# Mutations at the interface of a minibinder and an ATPase epsilon chain

The target is the F-type H+-transporting ATPase epsilon chain from Acholeplasmataceae: MKLEVIGQQGIKYQETIDYAVILKKEGEFAILDKHVQTLTTVHNEFIKLVQNDLVFYLYVQSGAVVYKDRLLRIFAMSAELARSKEDAVKLVTRIEKEASEKAKKQNVDYSQLEKELREQITKAKAGHI

The starting design is a minibinder of 63 residues: MTRNELEEFKDRVYIRMRRQGFKENDVELVIDVLQQTGDMHDMSEEQGERIVEVFMRGFAAHN

Here is the predicted structure of the unmutated complex.
């Protein structure tokens, strides 16, 4: 089957795989080539991907999994692929930390700009230059 | 859902998410997921609602 992992910035991964296993908290769900059409959601769950006896794990923070006609499409807000579950989680955690740190820097920059603009407005109202 | 029903469902989702304070880009992502999923799968309204809820939980955890 064909795999497509689609994130906020478009297609993130595109591969041919043998099958996938959705590792839900409620139980495991396998998708093989002859599987019927399916739609499921994933939240902080793993997807095991098998390609030529190689095993990969996708950690999906929030997503939807759609299967039809040998196309497995995974829409994800945040998802990372690794050779182990531990490494997949580490990648998601690192990327979220980096995104959080970037957001904090942007907030600081906006806060400083706001202060400067307020000072200029106050000076203009009070007749300062 | 039919094509018309999906359009109406997407409109209701858009309005609800914006009224709850979700960012335009986040709402647009969900609408795009619903559209692409509906094109590929005969999605029920219940299934669409589950997709919306999963993404809303994800956005709330990051905000």
């Amino acid at each position: 089957m064909k795999l497509e992992v689609i994130g906020q910035q478009g297609i993130k991964y595109q591969e041919t795989i043998d099958y996938a296993v959705i590792l839900k908290k409620e139980g495991e769900f396998a998708i093989l080539d002859k599987h019927v059409q399916t739609l499921t959601t994933v939240h902080n769950e793993f997807i095991k991907l098998v390609q030529n006896d190689l095993v990969f794990y996708l950690y999906v923070q929030s997503g939807a999994v759609v299967y039809k006609d040998r196309l497995l499409r995974i829409f994800a807000m945040s998802a990372e692929l690794a050779r182990s579950k531990e490494d997949a989680v580490k990648l998601v955690t690192r990327i979220e930390k980096e995104a959080s740190e970037k957001a904090k820097k942007q907030n600081v920059d906006y806060s400083q700009l706001e202060k400067e603009l307020r000072e200029q407005i106050t000076k203009a109202k009070a007749g300062h230059i | 859902m039919t094509r018309n029903e999906l359009e109406e469902f997407k409109d209701r989702v858009y309005i609800r998410m914006r009224r709850q304070g979700f960012k335009e880009n986040d709402v647009e992502l969900v609408i795009d997921v619903l559209q692409q999923t509906g094109d590929m799968h005969d999605m029920s309204e219940e299934q669409g609602e589950r997709i919306v809820e999963v993404f809303m939980r994800g956005f709330a955890a990051h905000n």

The site lies mainly on the target's strands, where Leu39, Ala64, Val66 and Phe75 form a nonpolar surface, with the loop residues Gln8, Gln37 and Met77 nearby. The binder meets it with helix 2, helix 3 and the loop between them. All structures and binding outcomes here are computed, and none comes from an experiment. Each step mutates the best design so far, called the template, and is compared with it.

## Step 1: V54F

With V54F, predicted binding is weaker. Val54, in binder helix 3, rests against target Thr41, Ser62 and Gly63 and forms a backbone hydrogen bond with Ser62. The variant cannot be placed reliably on the target, possibly because a phenyl ring needs more room than this close approach allows. Valine stays.

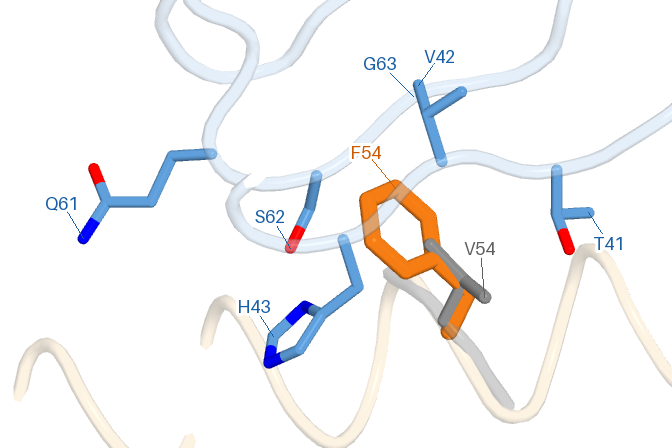
V54F laid onto the template's pose, with the old side chain in gray, the new one in orange, and target residues including Thr41, Ser62 and Gly63 in blue. These views use one predicted model apiece and draw its polar contacts as dashes; the text follows the consensus of the predictions, so the two can differ.

## Step 2: F55V and F59K

Together, F55V and F59K reduce predicted binding. In the template's helix 3, Phe55 covers target Gly63, Phe75 and Met77, and Phe59 also touches Met77. The variant has no dependable pose. Shrinking one ring to valine and exchanging the other for a charged chain probably removes nonpolar packing, although their effects cannot be separated. Neither is kept.

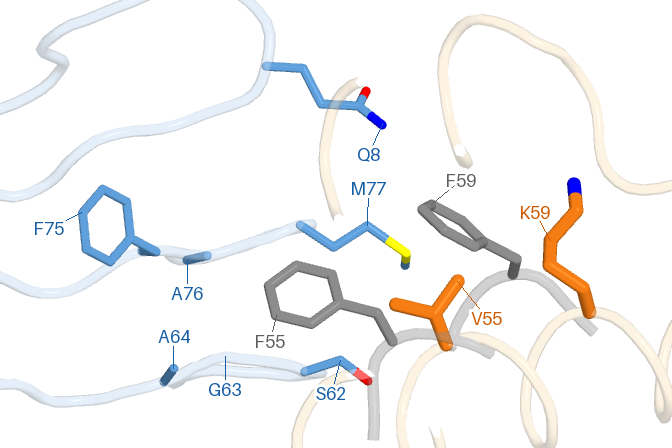
F55V and F59K laid onto the template's pose, near target Gly63, Phe75 and Met77.

## Step 3: Q36E

The Q36E variant is less likely to bind, by the model. Gln36, in binder helix 2, lies against target Phe75, whereas the variant's placement is uncertain. Glutamate has nearly the shape of glutamine, so the likely cost is a negative charge beside an aromatic ring. The template keeps Gln36.

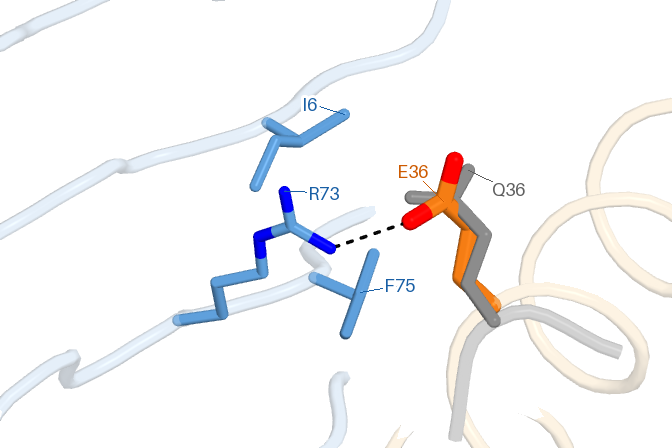
Q36E with target Ile6, Arg73 and Phe75.

## Step 4: F59Y

F59Y weakens predicted binding. Binder Phe59 contacts target Met77, and with tyrosine in its place no bound arrangement is predicted with confidence. The only addition is a hydroxyl group, which may be hard to accommodate without a hydrogen-bond partner. The mutation is dropped.

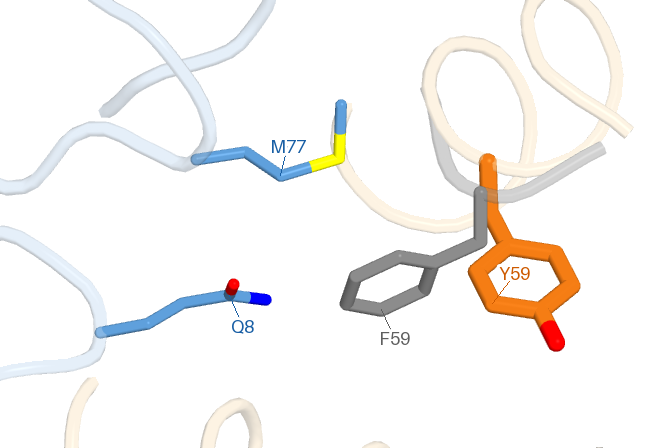
F59Y laid onto the template's pose, beside target Gln8 and Met77.

## Step 5: H41V

With H41V, predicted binding is much stronger. His41, in the binder's connecting loop, touches target Gln37, Thr38 and Leu39. Val41 keeps the Gln37 contact and trades the others for target Val66 and Lys68. A compact aliphatic group plausibly suits Val66 and the hydrocarbon part of Lys68 better than a polar imidazole does. This variant becomes the template.

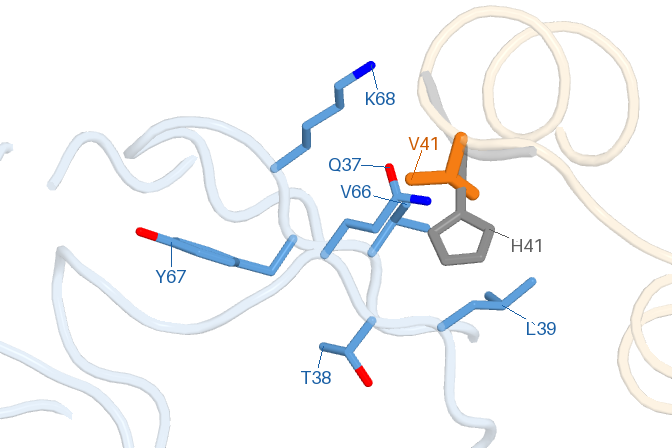
H41V among target Gln37, Leu39, Val66 and Lys68.

## Step 6: M40R and M43R

Combining M40R with M43R greatly reduces predicted binding. Met40, at the end of binder helix 2, reaches target Val66, Tyr67, Lys68, Leu71 and Arg73, with a backbone hydrogen bond to Lys68. Binder Met43, in the loop, meets target Leu39. The variant is not reliably docked. Burial of charge, or repulsion from target Lys68 and Arg73, could be responsible, but neither arginine is tested alone. Both methionines remain.

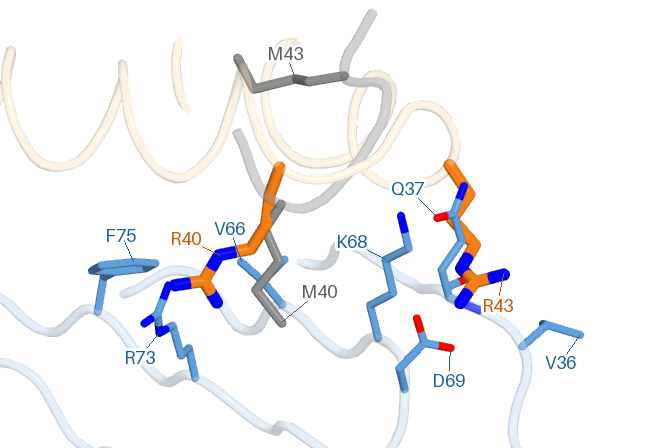
M40R and M43R laid onto the template's pose, with target Val66, Lys68 and Arg73.

## Step 7: F55P

F55P makes the design far less likely to bind, by the model. Binder Phe55 spans target Gly63, Phe75, Ala76 and Met77 in this template, while the proline variant yields no trustworthy complex. Proline removes both the aromatic ring and a backbone hydrogen-bond donor, so it probably costs packing and distorts helix 3. Phe55 is retained.

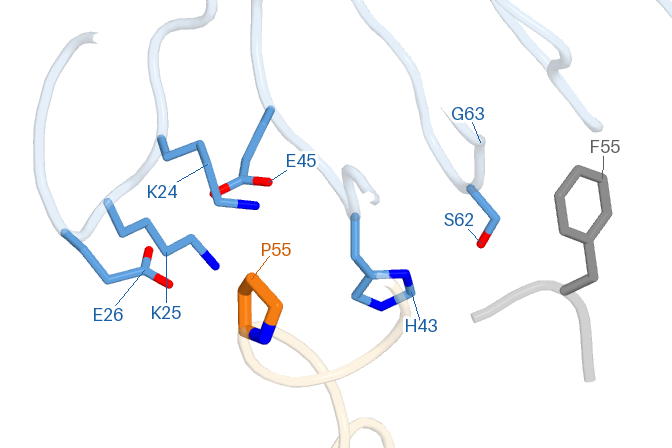
F55P laid onto the template's pose, with target His43, Ser62 and Gly63 among the residues drawn.

## Step 8: T37V

Predicted binding is improved by T37V. Thr37, in binder helix 2, contacts target Leu39 and Val66, and Val37 contacts Leu39 and Phe75. Replacing a hydroxyl with a methyl preserves the branched shape and likely makes burial on this nonpolar surface easier. The gain comes even though binder Phe55 loses touch with target Phe75. Val37 joins Val41 in the template.

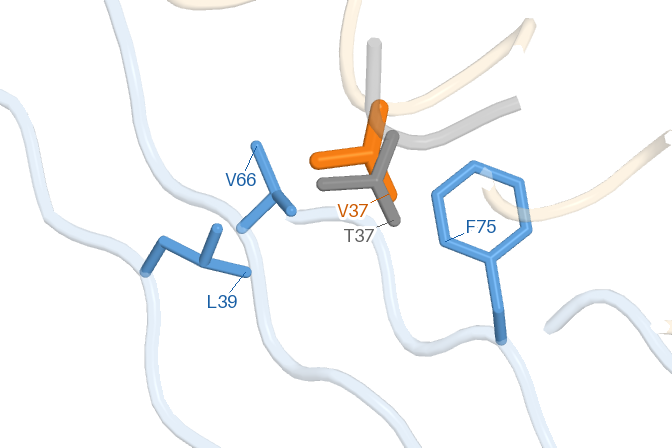
T37V against target Leu39, Val66 and Phe75.

## Step 9: L29F and H62Q

L29F and H62Q together give stronger predicted binding. In binder helix 2, Leu29 touches only target Gln8, whereas Phe29 also reaches Gly7 and Ala76. In helix 3, Gln62 keeps the contact that His62 makes with target Met77 but lacks its backbone hydrogen bond to target Lys102.

Elsewhere, binder Asp26 gains a hydrogen bond to target Gln8, and binder Val54 and Phe55 pick up target His43 and Phe75, respectively. The larger ring may fill the site more fully, but the benefit can be assigned only to the pair. Both mutations are carried forward.

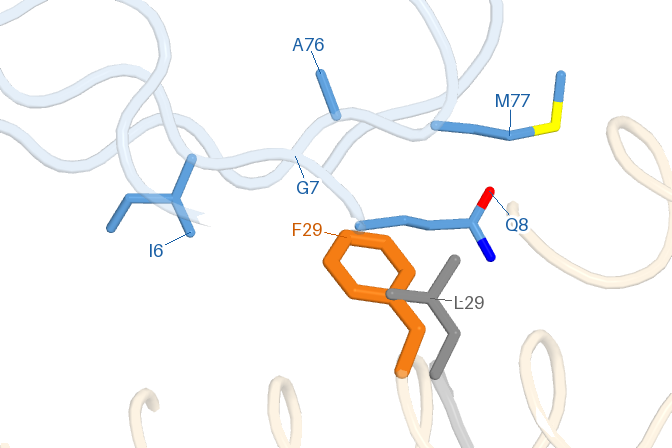
L29F with target Gly7, Gln8 and Ala76.

## Step 10: Q36F

Predicted binding is essentially unchanged by Q36F. Binder Phe36 lies on target Phe75 as the glutamine does, and binder Met40 gains packing with target Tyr67 and Lys68, to no evident benefit. Read alongside Q36E, this suggests that the position accepts different neutral side chains more readily than a negative one. Gln36 stays.

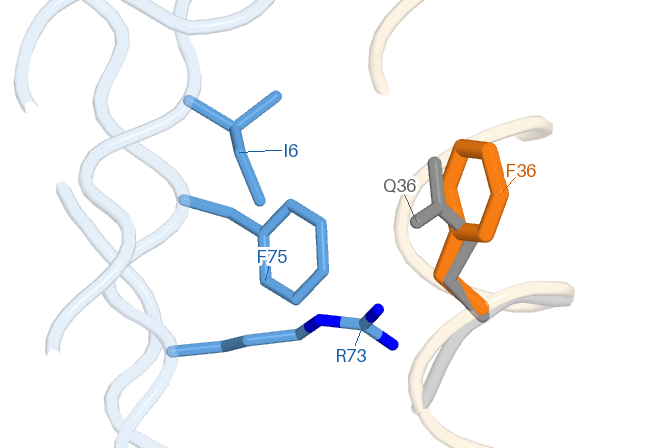
Q36F beside target Ile6, Arg73 and Phe75.

## Step 11: V33L and F59D

With V33L and F59D, predicted binding is much weaker. Leu33, in binder helix 2, preserves valine's contact with target Phe75. Asp59 finds no lasting partner, whereas the template's Phe59 meets target Gln8 and Met77. Binder Phe55 also loses target Phe75 and Ala76, and binder Val54 loses target His43.

New contacts made by binder Asp26 and Phe29 do not compensate. A short, charged side chain in place of a ring is a plausible cause, though the extra bulk at position 33 may contribute. The pair is discarded.

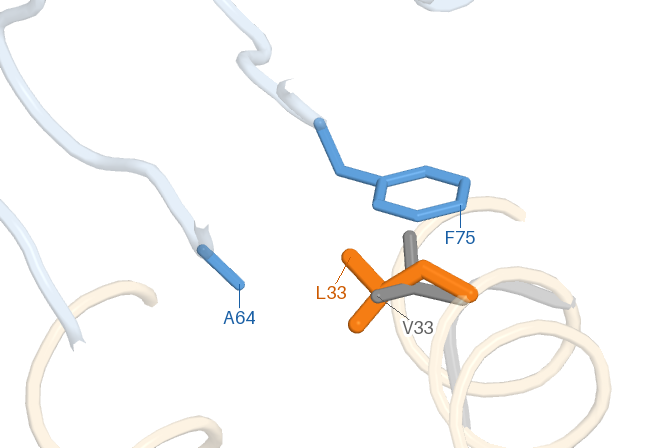
V33L near target Ala64 and Phe75.

## Step 12: M43Y

M43Y leaves predicted binding about the same. Either side chain at this binder loop position rests on target Leu39, although with tyrosine present binder Gln47 no longer does. The position appears to have room for a ring without profiting from it. The template keeps Met43.

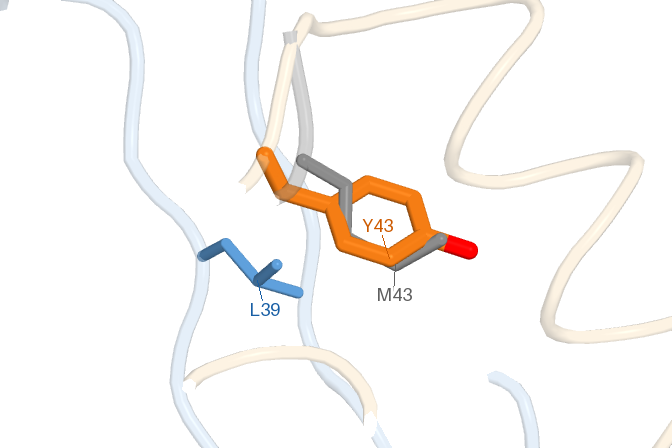
M43Y next to target Leu39.

## Step 13: Q47E

The Q47E variant is about as likely to bind as the template, by the model. Glu47, in binder helix 3, touches target Leu39 just as Gln47 does. The same substitution is unfavorable at position 36, so the charge may have better access to water here. It is not adopted.

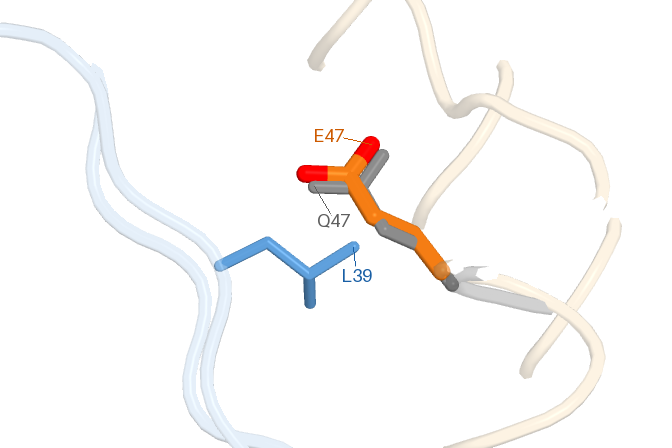
Q47E next to target Leu39.

## Step 14: F59E

Predicted binding is reduced by F59E. Binder Glu59 still reaches target Met77 but lacks the ring's contact with Gln8. Binder Ala61 loses its backbone hydrogen bond to target Lys102, and binder Gln62 leaves target Met77, while binder Asp26 and Phe29 gain contact with that methionine. As with the other replacements at position 59, a more polar side chain seems a poor substitute for the phenyl ring. Phe59 remains.

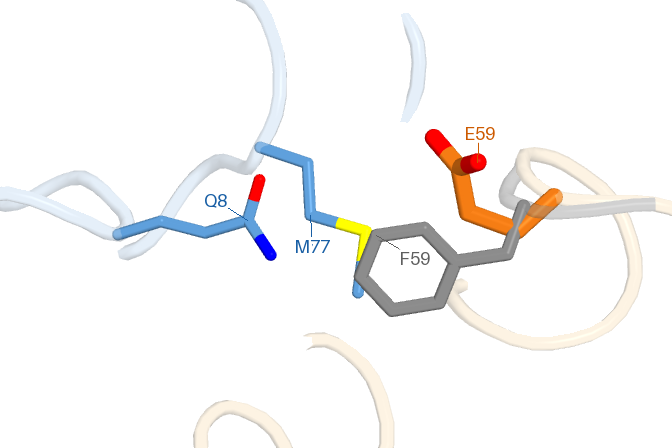
F59E with target Gln8 and Met77.

## Step 15: V41L

V41L has little effect on predicted binding. Leu41, in the binder loop, maintains valine's contacts with target Gln37 and Val66 but not with Lys68. Aliphatic character may therefore matter more here than exact shape or the lysine contact. Val41 stays in the template.

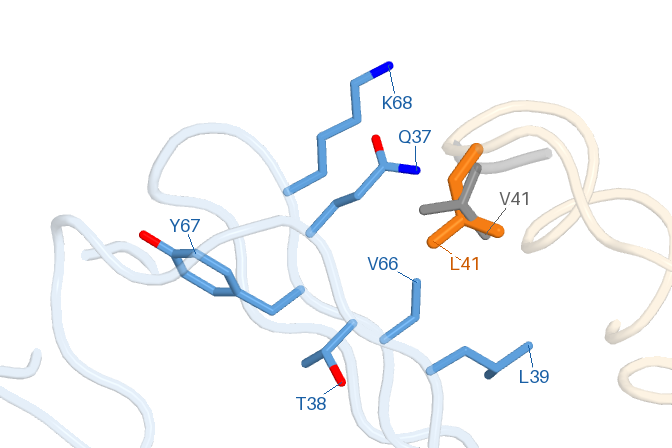
V41L among target Gln37, Val66 and Lys68.

## Step 16: F29N and A61L

F29N combined with A61L sharply reduces predicted binding. Binder Phe29 covers target Gly7, Gln8 and Ala76, but Asn29 only grazes Gln8. In helix 3, Leu61 brushes target Gln61 and lacks the backbone hydrogen bond that Ala61 makes to target Lys102.

The hydrogen bond from binder Asp26 to target Gln8 also disappears, as does the packing of binder Val54 and Phe55 against target His43 and Ser62, respectively. Losing the ring could loosen helix 2, and the larger leucine could shift helix 3, so either may contribute. Neither is kept.

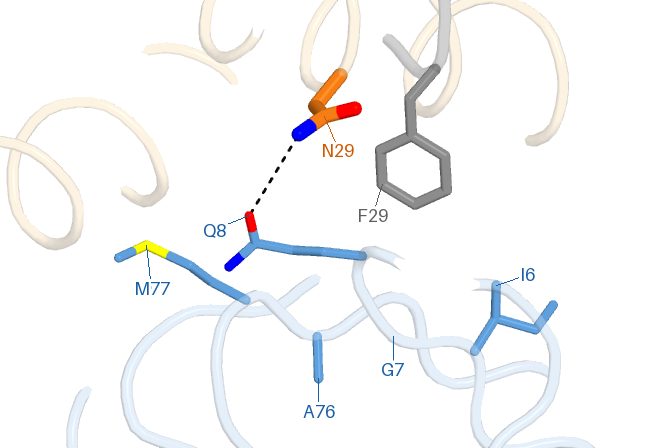
F29N with target Gly7, Gln8 and Ala76.

## Step 17: N63E

With N63E, predicted binding is effectively unchanged. The binder's C-terminal residue makes only marginal contact with target Lys102, whether it is asparagine or glutamate. An opposite charge near the lysine brings no clear gain, perhaps because the chain end is mobile and solvated. Asn63 is retained.

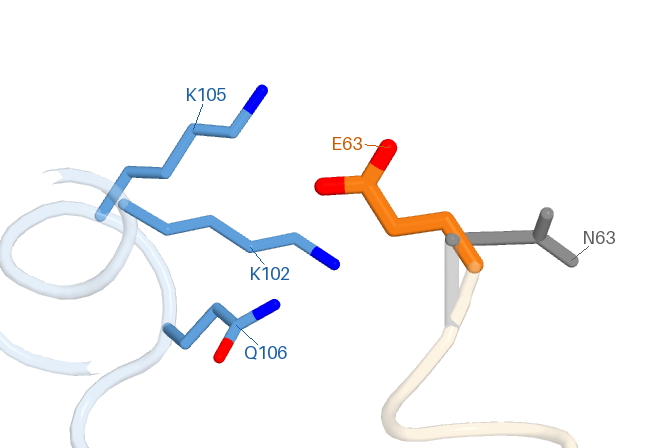
N63E near target Lys102, Lys105 and Gln106.

## Step 18: V41L and Q62L

V41L with Q62L gives much the same predicted binding as the template. Binder Leu41 here touches only target Val66, giving up valine's contacts with Gln37 and Lys68. Binder Leu62 lies against target Met77, as Gln62 does. Since V41L alone is neutral, position 62 also appears to tolerate leucine. The template is left as it is.

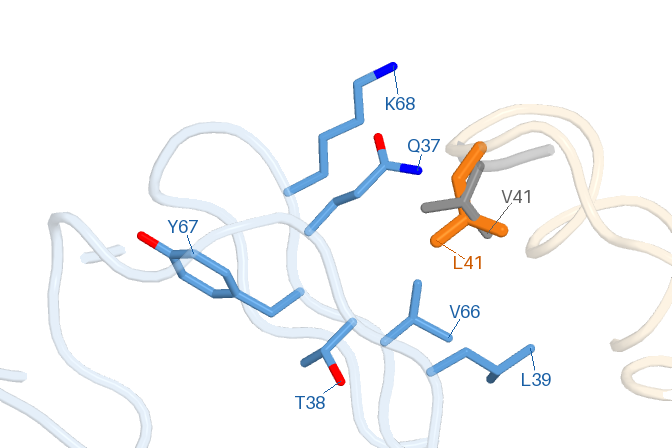
V41L in the double mutant, with target Gln37, Val66 and Lys68.

## The resulting design

The best design overall is the template from step 9, which carries L29F, T37V, H41V and H62Q. Its predicted binding is much stronger than that of the starting design, and its interface is modelled with confidence.

Its sequence is: MTRNELEEFKDRVYIRMRRQGFKENDVEFVIDVLQQVGDMVDMSEEQGERIVEVFMRGFAAQN

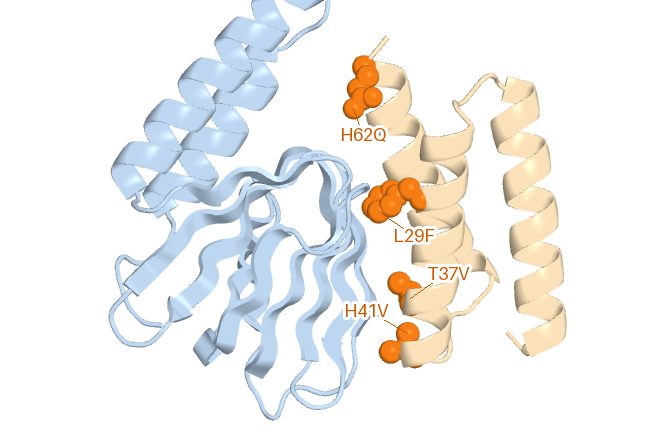
The whole final complex, with the target in pale blue, the binder in pale orange, and the side chains of L29F, T37V, H41V and H62Q as orange spheres.

## What the predictions favor for this target

The predictions favor nonpolar side chains over target Leu39, Val66 and Phe75. The clearest single gains come from valine at binder positions 41 and 37, and leucine serves about equally at 41. Binder Val33, Met40 and Ile51 complete this surface, although none is varied alone.

Near target Gly63, the compact binder Val54 is preferred to phenylalanine. Around target Gln8, Ala76 and Met77, the favored design has phenylalanine at binder positions 29, 55 and 59. The evidence is most direct at 59, where even tyrosine weakens predicted binding. At 29 it rests on paired mutations, and at 55 on a pair and a proline.

The binder tolerates Phe36, Tyr43, Glu47, Leu62 and Glu63 without predicted gain. The changes to avoid, by the model, are a negative charge at 36, a polar or charged residue at 59, a bulky ring at 54, proline at 55, arginines at 40 and 43 together, and asparagine at 29 combined with leucine at 61.